# An antibody Fv against a Pseudoalteromonas diguanylate cyclase

The surface covered by this antibody Fv is a patch of helices, loops and strand on a diguanylate cyclase from an unclassified Pseudoalteromonas. It presents acidic and basic side chains alongside exposed backbone. All structures and outcomes here come from computation rather than measurement, and real binding may differ.

Target sequence: MLMLDVDHFKSVNDRAGHAIGDKVLIAIASTLNNCVRETDSVCRLGGEEFAVILPNIDKDGAEVTAEKIRTAIERTDIPEYTDIYGQVTTSIGIAKAEENETIDTVLTNADKALYLAKESGRNKSVLFIPQDS

Starting Fv: VH: EVQLQESGPSLVKPSQTLSLTCSVTGDSISFDDWSWIRKFPGNKLEYMGYISYEGSTTYHPSLKSRISITRDTSKNQYYLQLNSVTTEDTATYYCARENLDYWGQGTSVTVSS VL: DIVLTQSPATLSVTPGDSVSLSCRASQSISQYLHWYQQKSHESPRLLIKYATTLVSGIPSRFSGSGSGTDFTLSINSVETEDFGMYFCQQDKLMPWTFGGGTKLEIK

Folding the sequences together gives this model.
Amino acid sequence: MLMLDVDHFKSVNDRAGHAIGDKVLIAIASTLNNCVRETDSVCRLGGEEFAVILPNIDKDGAEVTAEKIRTAIERTDIPEYTDIYGQVTTSIGIAKAEENETIDTVLTNADKALYLAKESGRNKSVLFIPQDS
Amino acid sequence: EVQLQESGPSLVKPSQTLSLTCSVTGDSISFDDWSWIRKFPGNKLEYMGYISYEGSTTYHPSLKSRISITRDTSKNQYYLQLNSVTTEDTATYYCARENLDYWGQGTSVTVSS
Amino acid sequence: DIVLTQSPATLSVTPGDSVSLSCRASQSISQYLHWYQQKSHESPRLLIKYATTLVSGIPSRFSGSGSGTDFTLSINSVETEDFGMYFCQQDKLMPWTFGGGTKLEIK
Repeated sequence: MLMLDVDHFKSVNDRAGHAIGDKVLIAIASTLNNCVRETDSVCRLGGEEFAVILPNIDKDGAEVTAEKIRTAIERTDIPEYTDIYGQVTTSIGIAKAEENETIDTVLTNADKALYLAKESGRNKSVLFIPQDS
Repeated sequence: EVQLQESGPSLVKPSQTLSLTCSVTGDSISFDDWSWIRKFPGNKLEYMGYISYEGSTTYHPSLKSRISITRDTSKNQYYLQLNSVTTEDTATYYCARENLDYWGQGTSVTVSS
Repeated sequence: DIVLTQSPATLSVTPGDSVSLSCRASQSISQYLHWYQQKSHESPRLLIKYATTLVSGIPSRFSGSGSGTDFTLSINSVETEDFGMYFCQQDKLMPWTFGGGTKLEIK
């Protein structure tokens, strides 16, 4: 599972207005759908947050897909925005469901990884790694 | 075009606080994240930390007890404070945009009695 | 902390030579490795981001390769303006770290 947040989206709306902010989100959603397989699912969770469900994928494949998405979004040219204000980027948290883990656990783990991606400077993907104690 | 300029004292005594200002032109600092980096004698670079576009901060763990990064969006400036300096804090200090694509010219700071 | 080790420390070349500069990370940083040039009395200039992406306005003779732990900056046909210090930097995890640098000097 990937959990995505659009970096600095408040700044997008503050600079360019809500109408252009909506165009940014539409462009990002389109880019997400072009980066995934037919069997994958893209969900908008609200505002500037998205989730991507990747069935039958290992941790390495999830990391490759996350980096493909992140790079594709950074390369997306958004009319009336990117030529004026620069490229839009995303932060991505990655979690793999282990056997018998609940969807709630996977979502929580992806959200923790997303938080670390933001805290480490944004525009990156982070794989959740369980802590042994 | 985004431009950054450091300002502050070139000499600070040990145990005092180093205070630097970064003045930003060409865009509002409220839209981006902003960093401080220093270069020691001998060409060693150290990332010190940043202040986010929302005003939150992240610091290098070795500096966390004595560093403070703040901003004033009305002046389009952000600031470095480094408390309890020693001669080991002698360096050239740079401000930069967080992704390190735009840098100031640097200001040389010597810590000496 | 993630340690970045650059080699060689100094590289002496004649203009027109092609060169490669190495950066090795103490643990995998995926592609979160960036290359900077710093000339005497100047600020660092970003050359390559994310290991391989040439920054706009940087001459095409510069290129980057590698991922994980081993990274290379290549300069095809060095020009006189290319002499100076080169640093790699990782932003995978805080604290962000720089390599010790490679000095590119005229032979």

Numbering is sequential along each chain. Binder residues carry the prefix VH or VL, and residues without one belong to the target.

At the start, VH lies against H8, S11, D14 and R15 and reaches E119, G121 and R122. VL covers E67, R70, S120, G121 and the stretch from N123 to S125. Each mutant is made from, and compared with, the best design so far, called the reference.

1. Predicted binding by the VH T58H/E98Y mutant trails that of the reference. In CDR-H2, VH T58 only grazes E119, whereas histidine rests against it. In CDR-H3, the tyrosine keeps the packing of VH E98 on G121 and adds a hydrogen bond to that residue's backbone. These added contacts do not explain the setback, and the starting design remains the reference.

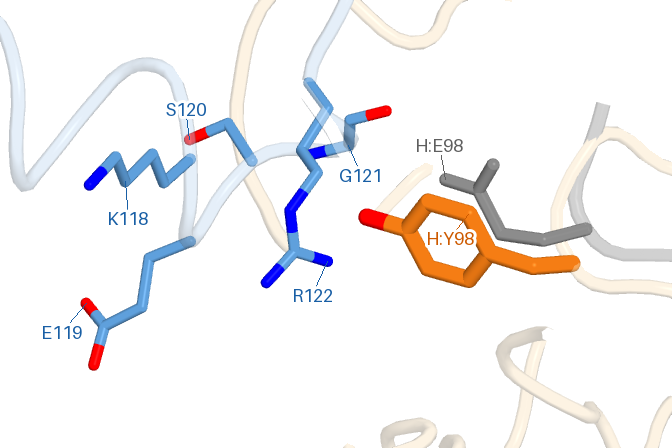
VH E98Y beside target residues K118 to R122, with the old side chain gray, the new one orange and the target's residues blue. The close-ups each come from a single predicted structure, whose polar contacts are dashed; the text counts only contacts that most of the models share.

2. VH D33H/S52W is expected to weaken the complex greatly. In the reference, VH D33 of CDR-H1 hydrogen-bonds to H8 and forms a salt bridge with R122, which VH S52 of CDR-H2 just brushes. The mutant cannot be placed reliably on the target. Removing a negative charge and adding a bulky ring beside the same arginine could each be responsible.

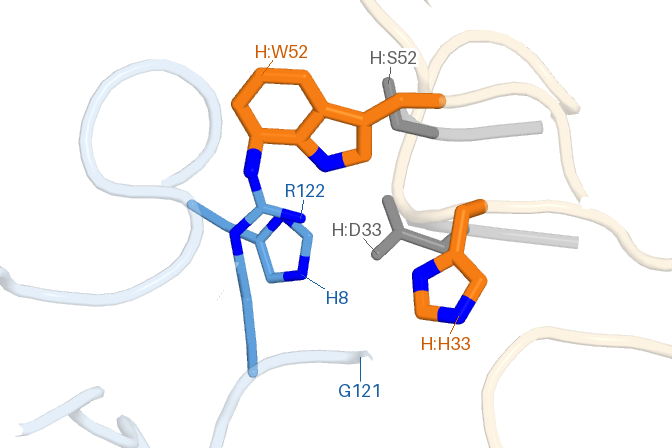
VH D33H and VH S52W with target residues H8, G121 and R122.

3. Adding VH D32F/S52K to the binder should make binding much weaker. VH D32 of CDR-H1 has only glancing contact with H8 and R15, as VH S52 has with R122. No dependable binding mode emerges for the mutant. The pair removes a negative charge and adds a positive one near target arginines, which may be unfavorable, as may the larger side chains.

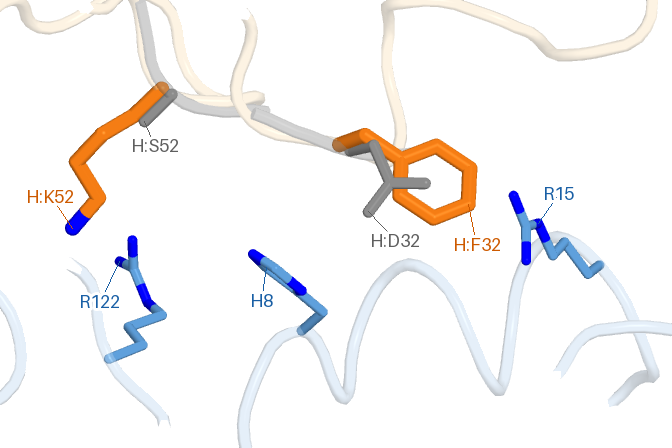
VH S52K and VH D32F, laid onto the reference pose, with target residues H8, R15 and R122.

4. The VL Q31F/D91S mutant, set against the reference, is a weaker predicted binder. VL Q31 of CDR-L1 hydrogen-bonds to E67 and packs against it, while phenylalanine finds no lasting contact. In CDR-L3, serine retains the backbone hydrogen bond from VL D91 to K124. Nearby, VL Y32 loses its hydrogen bond to R70, and VL Y50 gains one to the N123 backbone. The ring may disturb its neighbors, but the swaps' effects cannot be separated.

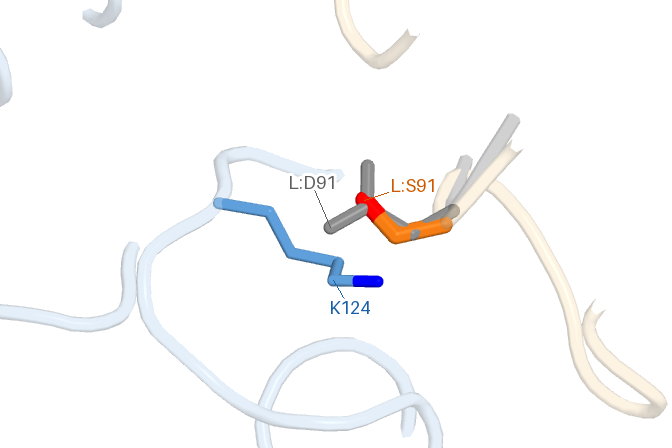
VL D91S with target residue K124.

5. The binder bearing VH Y50V/E54K is predicted to underperform the reference by a wide margin. Both positions lie in CDR-H2, where VH Y50 hydrogen-bonds to the E119 backbone and VH E54 has no persistent target contact. The mutant's placement is uncertain. Valine lacks the reach and hydroxyl of tyrosine, and the lysine reverses a charge in a loop facing R122, so either could contribute.

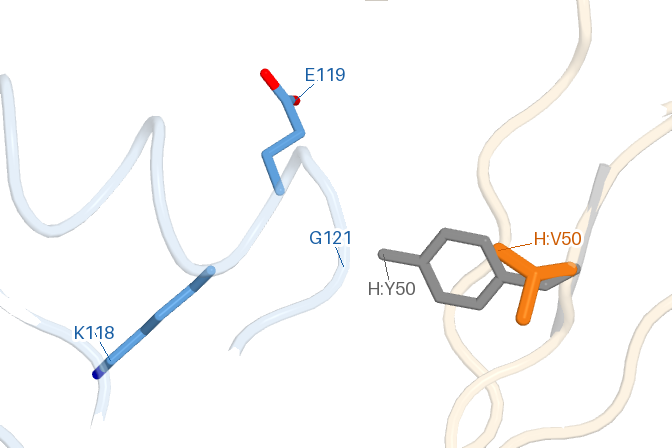
VH Y50V, laid onto the reference pose, with target residues K118, E119 and G121.

6. Following VH F31S/T58Y, the modelled complex shows severely impaired binding. VH F31 of CDR-H1 lies across S11, D14 and R15, and its backbone hydrogen-bonds to S11, while VH T58 sits at the margin by E119. The mutant settles into no convincing pose. Serine is probably too small to cover that helical surface, although the new tyrosine may also interfere.

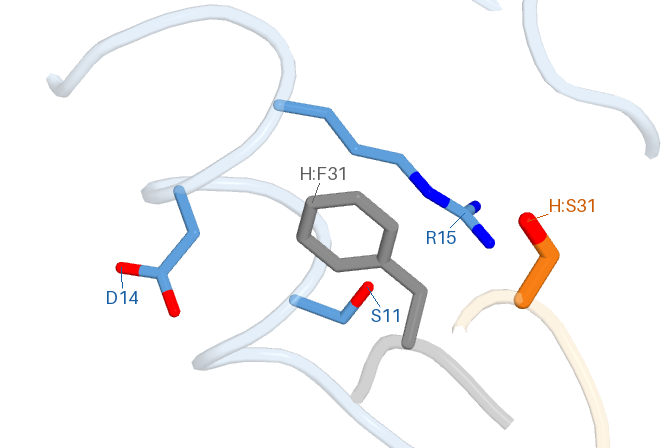
VH F31S with target residues S11, D14 and R15.

7. Computed binding by the VH S52L/T58D mutant falls far behind that of the reference. The original residues only skim R122 and E119, respectively, yet the mutant has no trustworthy pose. Leucine may crowd the arginine, and aspartate would put a negative charge near a glutamate. Tryptophan, lysine and leucine at VH 52 have all accompanied large predicted losses, suggesting limited room there.

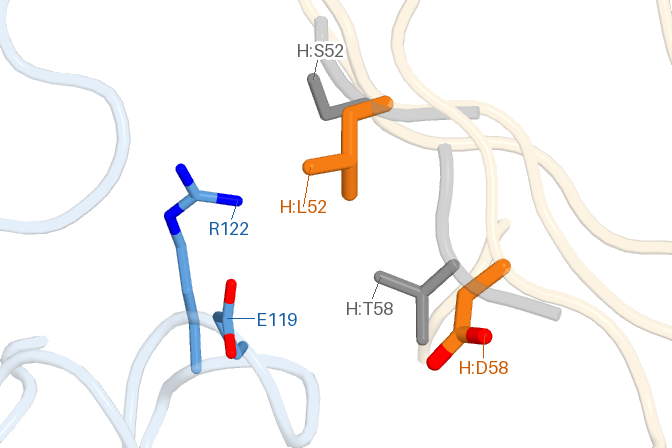
VH T58D and VH S52L with target residues E119 and R122.

8. VH Y53E/VL Y50E is expected to strengthen the complex. In CDR-H2, VH Y53 simply packs against H8, whereas glutamate also hydrogen-bonds to H8 and S11. In CDR-L2, VL Y50 trades packing on R70 and a hydrogen bond to N123 for a salt bridge with R70, though its new charge lies close to the acidic E74.

Elsewhere, VH E54 gains a salt bridge with R122, while hydrogen bonds from VH F31 to S11 and from VH D33 to H8 disappear. Better charge matching with the arginines plausibly outweighs these costs. Both swaps are carried forward in the new reference.

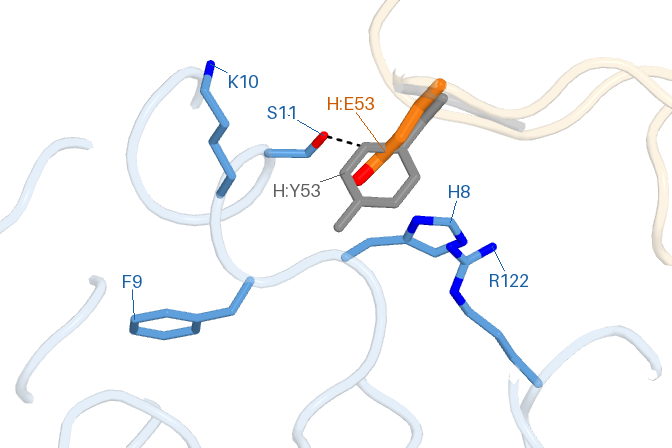
VH Y53E with target residues H8, F9, K10, S11 and R122.

9. Introducing VL Y32W/E50Y should make binding far weaker. VL Y32 of CDR-L1 hydrogen-bonds to E67, R70 and the S125 backbone, and packs against E67, R70 and K124. Tryptophan is larger and lacks its hydroxyl, while restoring tyrosine at VL 50 removes the charge that pairs with R70. The mutant cannot be positioned with confidence, perhaps because both swaps disturb the same patch.

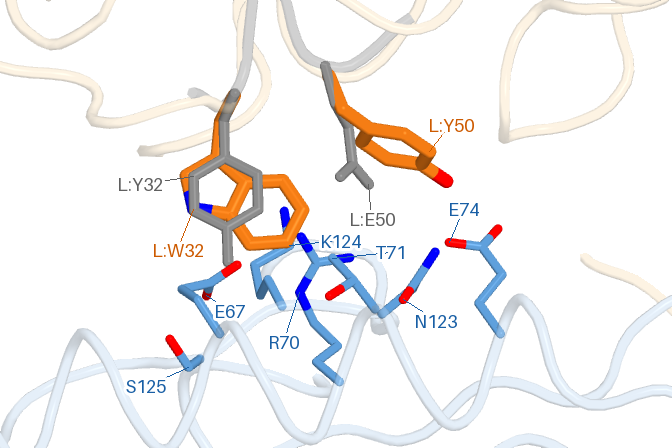
VL Y32W and VL E50Y, laid onto the reference pose, with target residues including E67, R70, E74 and K124.

10. Compared with the reference, the VH D32E/VL Y32F mutant is a much weaker predicted binder. VH D32, in marginal contact with H8, is lengthened but keeps its charge. VL Y32 keeps its ring but loses the hydroxyl available to the polar groups around E67 and R70. Both swaps look conservative, yet no reliable pose remains. The missing hydroxyl is the likelier cause, given how extensively the tyrosine engages the target.

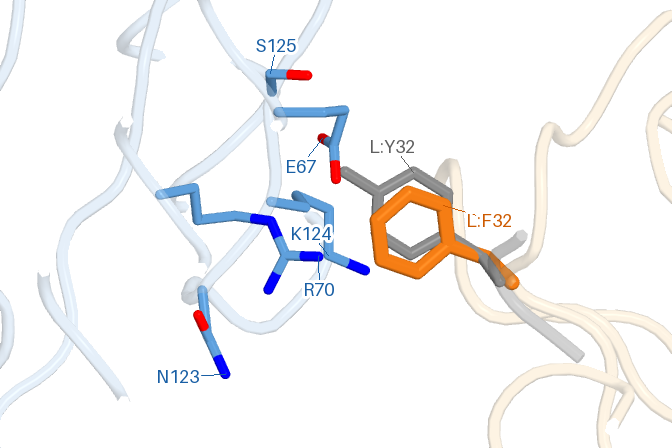
VL Y32F with target residues E67, R70, N123, K124 and S125.

11. The binder bearing VH S30D/VL Y32F is computed to fare far worse than the reference. VH S30 of CDR-H1 makes only light contact with S11, and VL Y32 again gives up its hydroxyl. This mutant also lacks a well-defined pose. The same result with a different partner swap strengthens the inference that the hydroxyl matters, although VL Y32F is not tested alone.

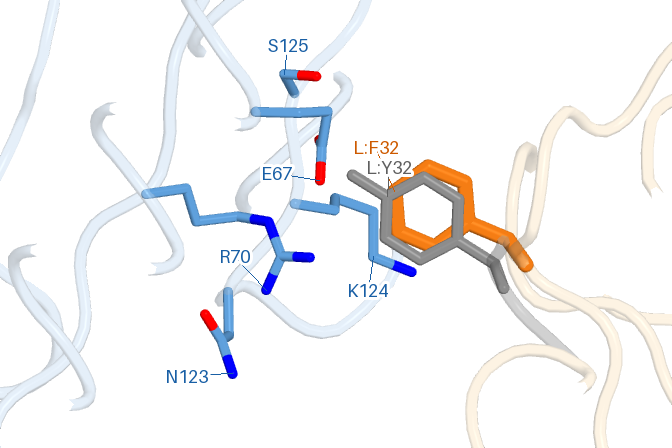
VL Y32F among target residues E67, R70 and N123 to S125.

12. With VL Q31N/M94A in place, the complex shows impaired predicted binding. The shorter asparagine only brushes E67 and R70, where VL Q31 hydrogen-bonds to E67 and packs against it. In CDR-L3, VL M94 rests on S120, which alanine scarcely reaches. Reduced cover over S120 is a plausible cost, but the swaps' shares are unresolved.

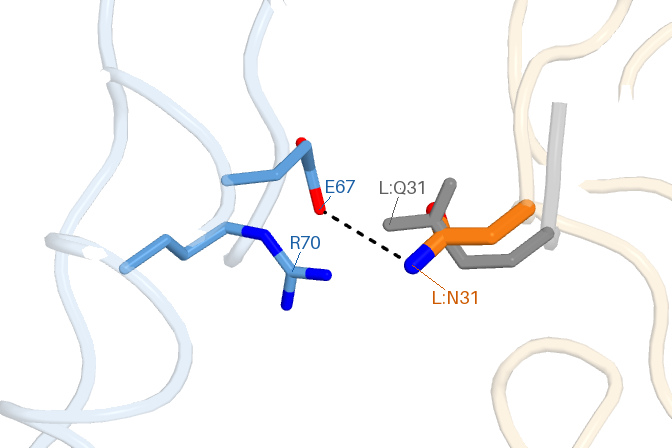
VL Q31N with target residues E67 and R70.

13. Modelled binding by the VH D33N/VL L93G mutant lags that of the reference. Asparagine is about the size of VH D33 but neutral, so the salt bridge with R122 gives way to faint contact with H8 and R122. In CDR-L3, glycine loses the light touch of VL L93 on L116 and S120, and VL W96 stops packing against S120. The lost charge probably matters, and glycine may also loosen the loop.

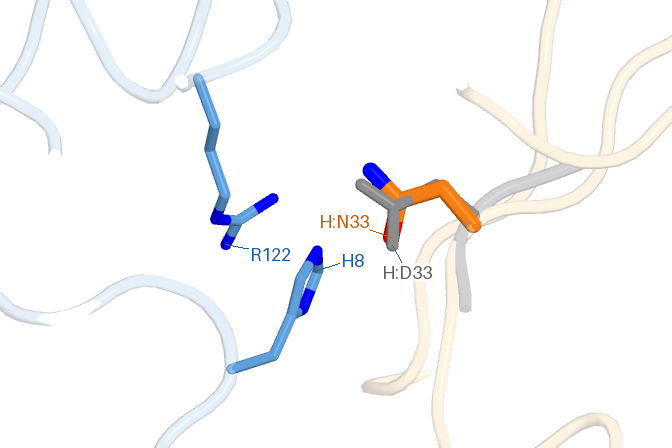
VH D33N with target residues H8 and R122.

14. VH E53D/VL D91S is expected to give a stronger complex. The shorter acid at VH 53 retains the hydrogen bonds to H8 and S11 and the packing on H8. Serine at VL 91 preserves the backbone hydrogen bond to K124, which needs no particular side chain. VH E98 gains a hydrogen bond to H8, while VH E54 loses its salt bridge with R122.

These exchanges offer no clear explanation for the gain. VL D91S also appears in mutant 4, so its value there may be masked, or it may contribute little here. Both swaps join the reference.

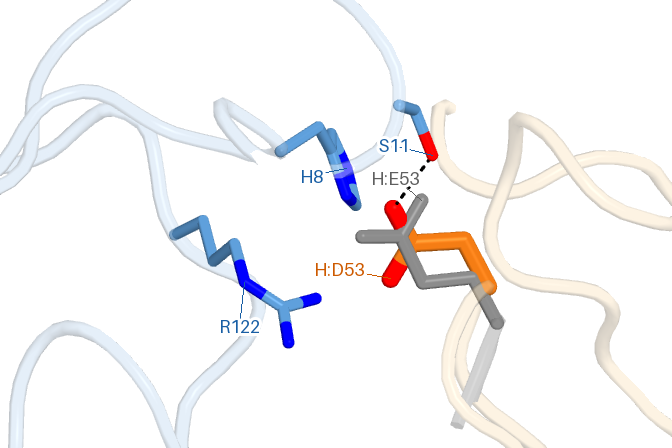
VH E53D with target residues H8, S11 and R122.

15. Adding VL E50Y/M94S should make binding weaker. Tyrosine recovers its packing on R70 and hydrogen bond to N123 at the expense of the salt bridge with R70. Serine, like alanine earlier, hardly reaches S120. The VL K92 backbone gains a hydrogen bond to K124, but VH E98 loses its bond to H8 and VL L93 no longer packs on L116. The result fits a preference for an acid at VL 50 and a long side chain at VL 94, without isolating either.

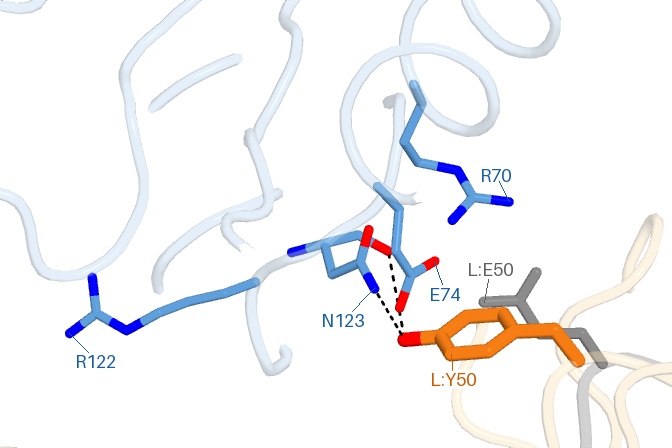
VL E50Y with target residues R70, E74, R122 and N123.

16. The VH E98M/VL Q31I mutant, set against the reference, is a stronger predicted binder. Methionine gives up the hydrogen bond from VH E98 to H8 and only grazes G121. Isoleucine gives up the bond from VL Q31 to E67 and lies lightly by E67 and R70. The hydrogen bond from VH D53 to S11 and the packing of VL L93 on L116 also disappear.

The contacts do not account for the improvement. Polar groups must shed water to bind, so the original bonds may bring little net benefit, but the earlier swaps at these positions show that replacement is no guarantee of a gain. This mutant becomes the reference.

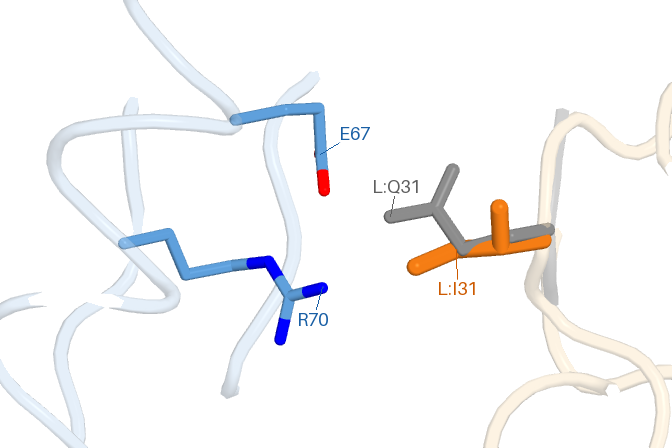
VL Q31I with target residues E67 and R70.

17. The binder bearing VH F31M/VL Y32M is predicted to underperform the reference. Methionine at VH 31 preserves the packing across S11, D14 and R15 and adds a backbone hydrogen bond to S11. Methionine at VL 32 keeps only the packing on K124, losing that on R70 and the hydrogen bonds to E67, R70 and S125. The loss therefore probably lies with VL Y32M, and neither swap is kept.

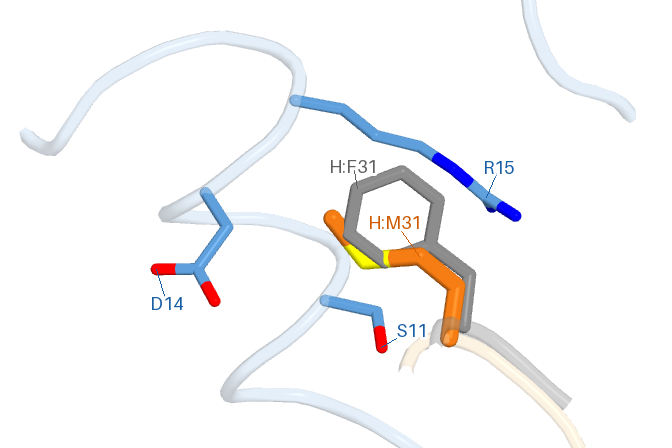
VH F31M with target residues S11, D14 and R15.

The best design overall is mutant 16, which carries VH Y53D/E98M and VL Q31I/Y50E/D91S relative to the start. Its predicted binding is far better than that of the starting Fv, and its interface is modelled with confidence. In this complex, VH D53 also forms a salt bridge with R122, and the framework residue VL K49 forms one with E74.

Final Fv: VH: EVQLQESGPSLVKPSQTLSLTCSVTGDSISFDDWSWIRKFPGNKLEYMGYISDEGSTTYHPSLKSRISITRDTSKNQYYLQLNSVTTEDTATYYCARMNLDYWGQGTSVTVSS VL: DIVLTQSPATLSVTPGDSVSLSCRASQSISIYLHWYQQKSHESPRLLIKEATTLVSGIPSRFSGSGSGTDFTLSINSVETEDFGMYFCQQSKLMPWTFGGGTKLEIK

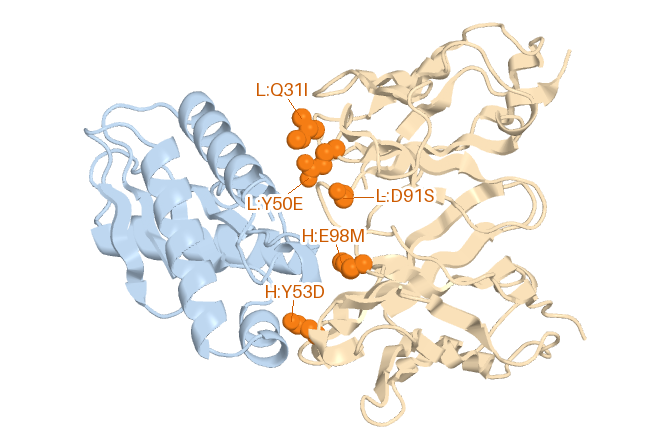
The whole final complex, with the target pale blue, the binder pale orange and the side chains that differ from the start as orange spheres.

The predictions favor a binder that meets this target's arginines with acids: VH D27 at R15, VH D33 and VH D53 at R122, and VL E50 at R70, with VL K49 answering the neighboring E74. They favor tyrosine at VL 32, where a ring can pack against R70 and K124 amid hydrogen bonds to E67, R70 and S125. VH 31 appears to need a large nonpolar side chain across S11, D14 and R15. Around E119 to G121, the favored arrangement keeps VH Y50 and VL W96 bonded to the target backbone and the long VL M94 against S120.

There is more latitude at VL 91, which binds through its backbone, and at VH 98 and VL 31, where methionine and isoleucine together are favored despite sparse contact. The changes to avoid are replacing VL Y32, removing the charge of VH D33, shortening VL M94, and enlarging VH S52. Swaps at VH D32 and VH T58 also occur only in mutants with weaker predicted binding. Since every swap is tested with a partner, these preferences for single positions remain inferences.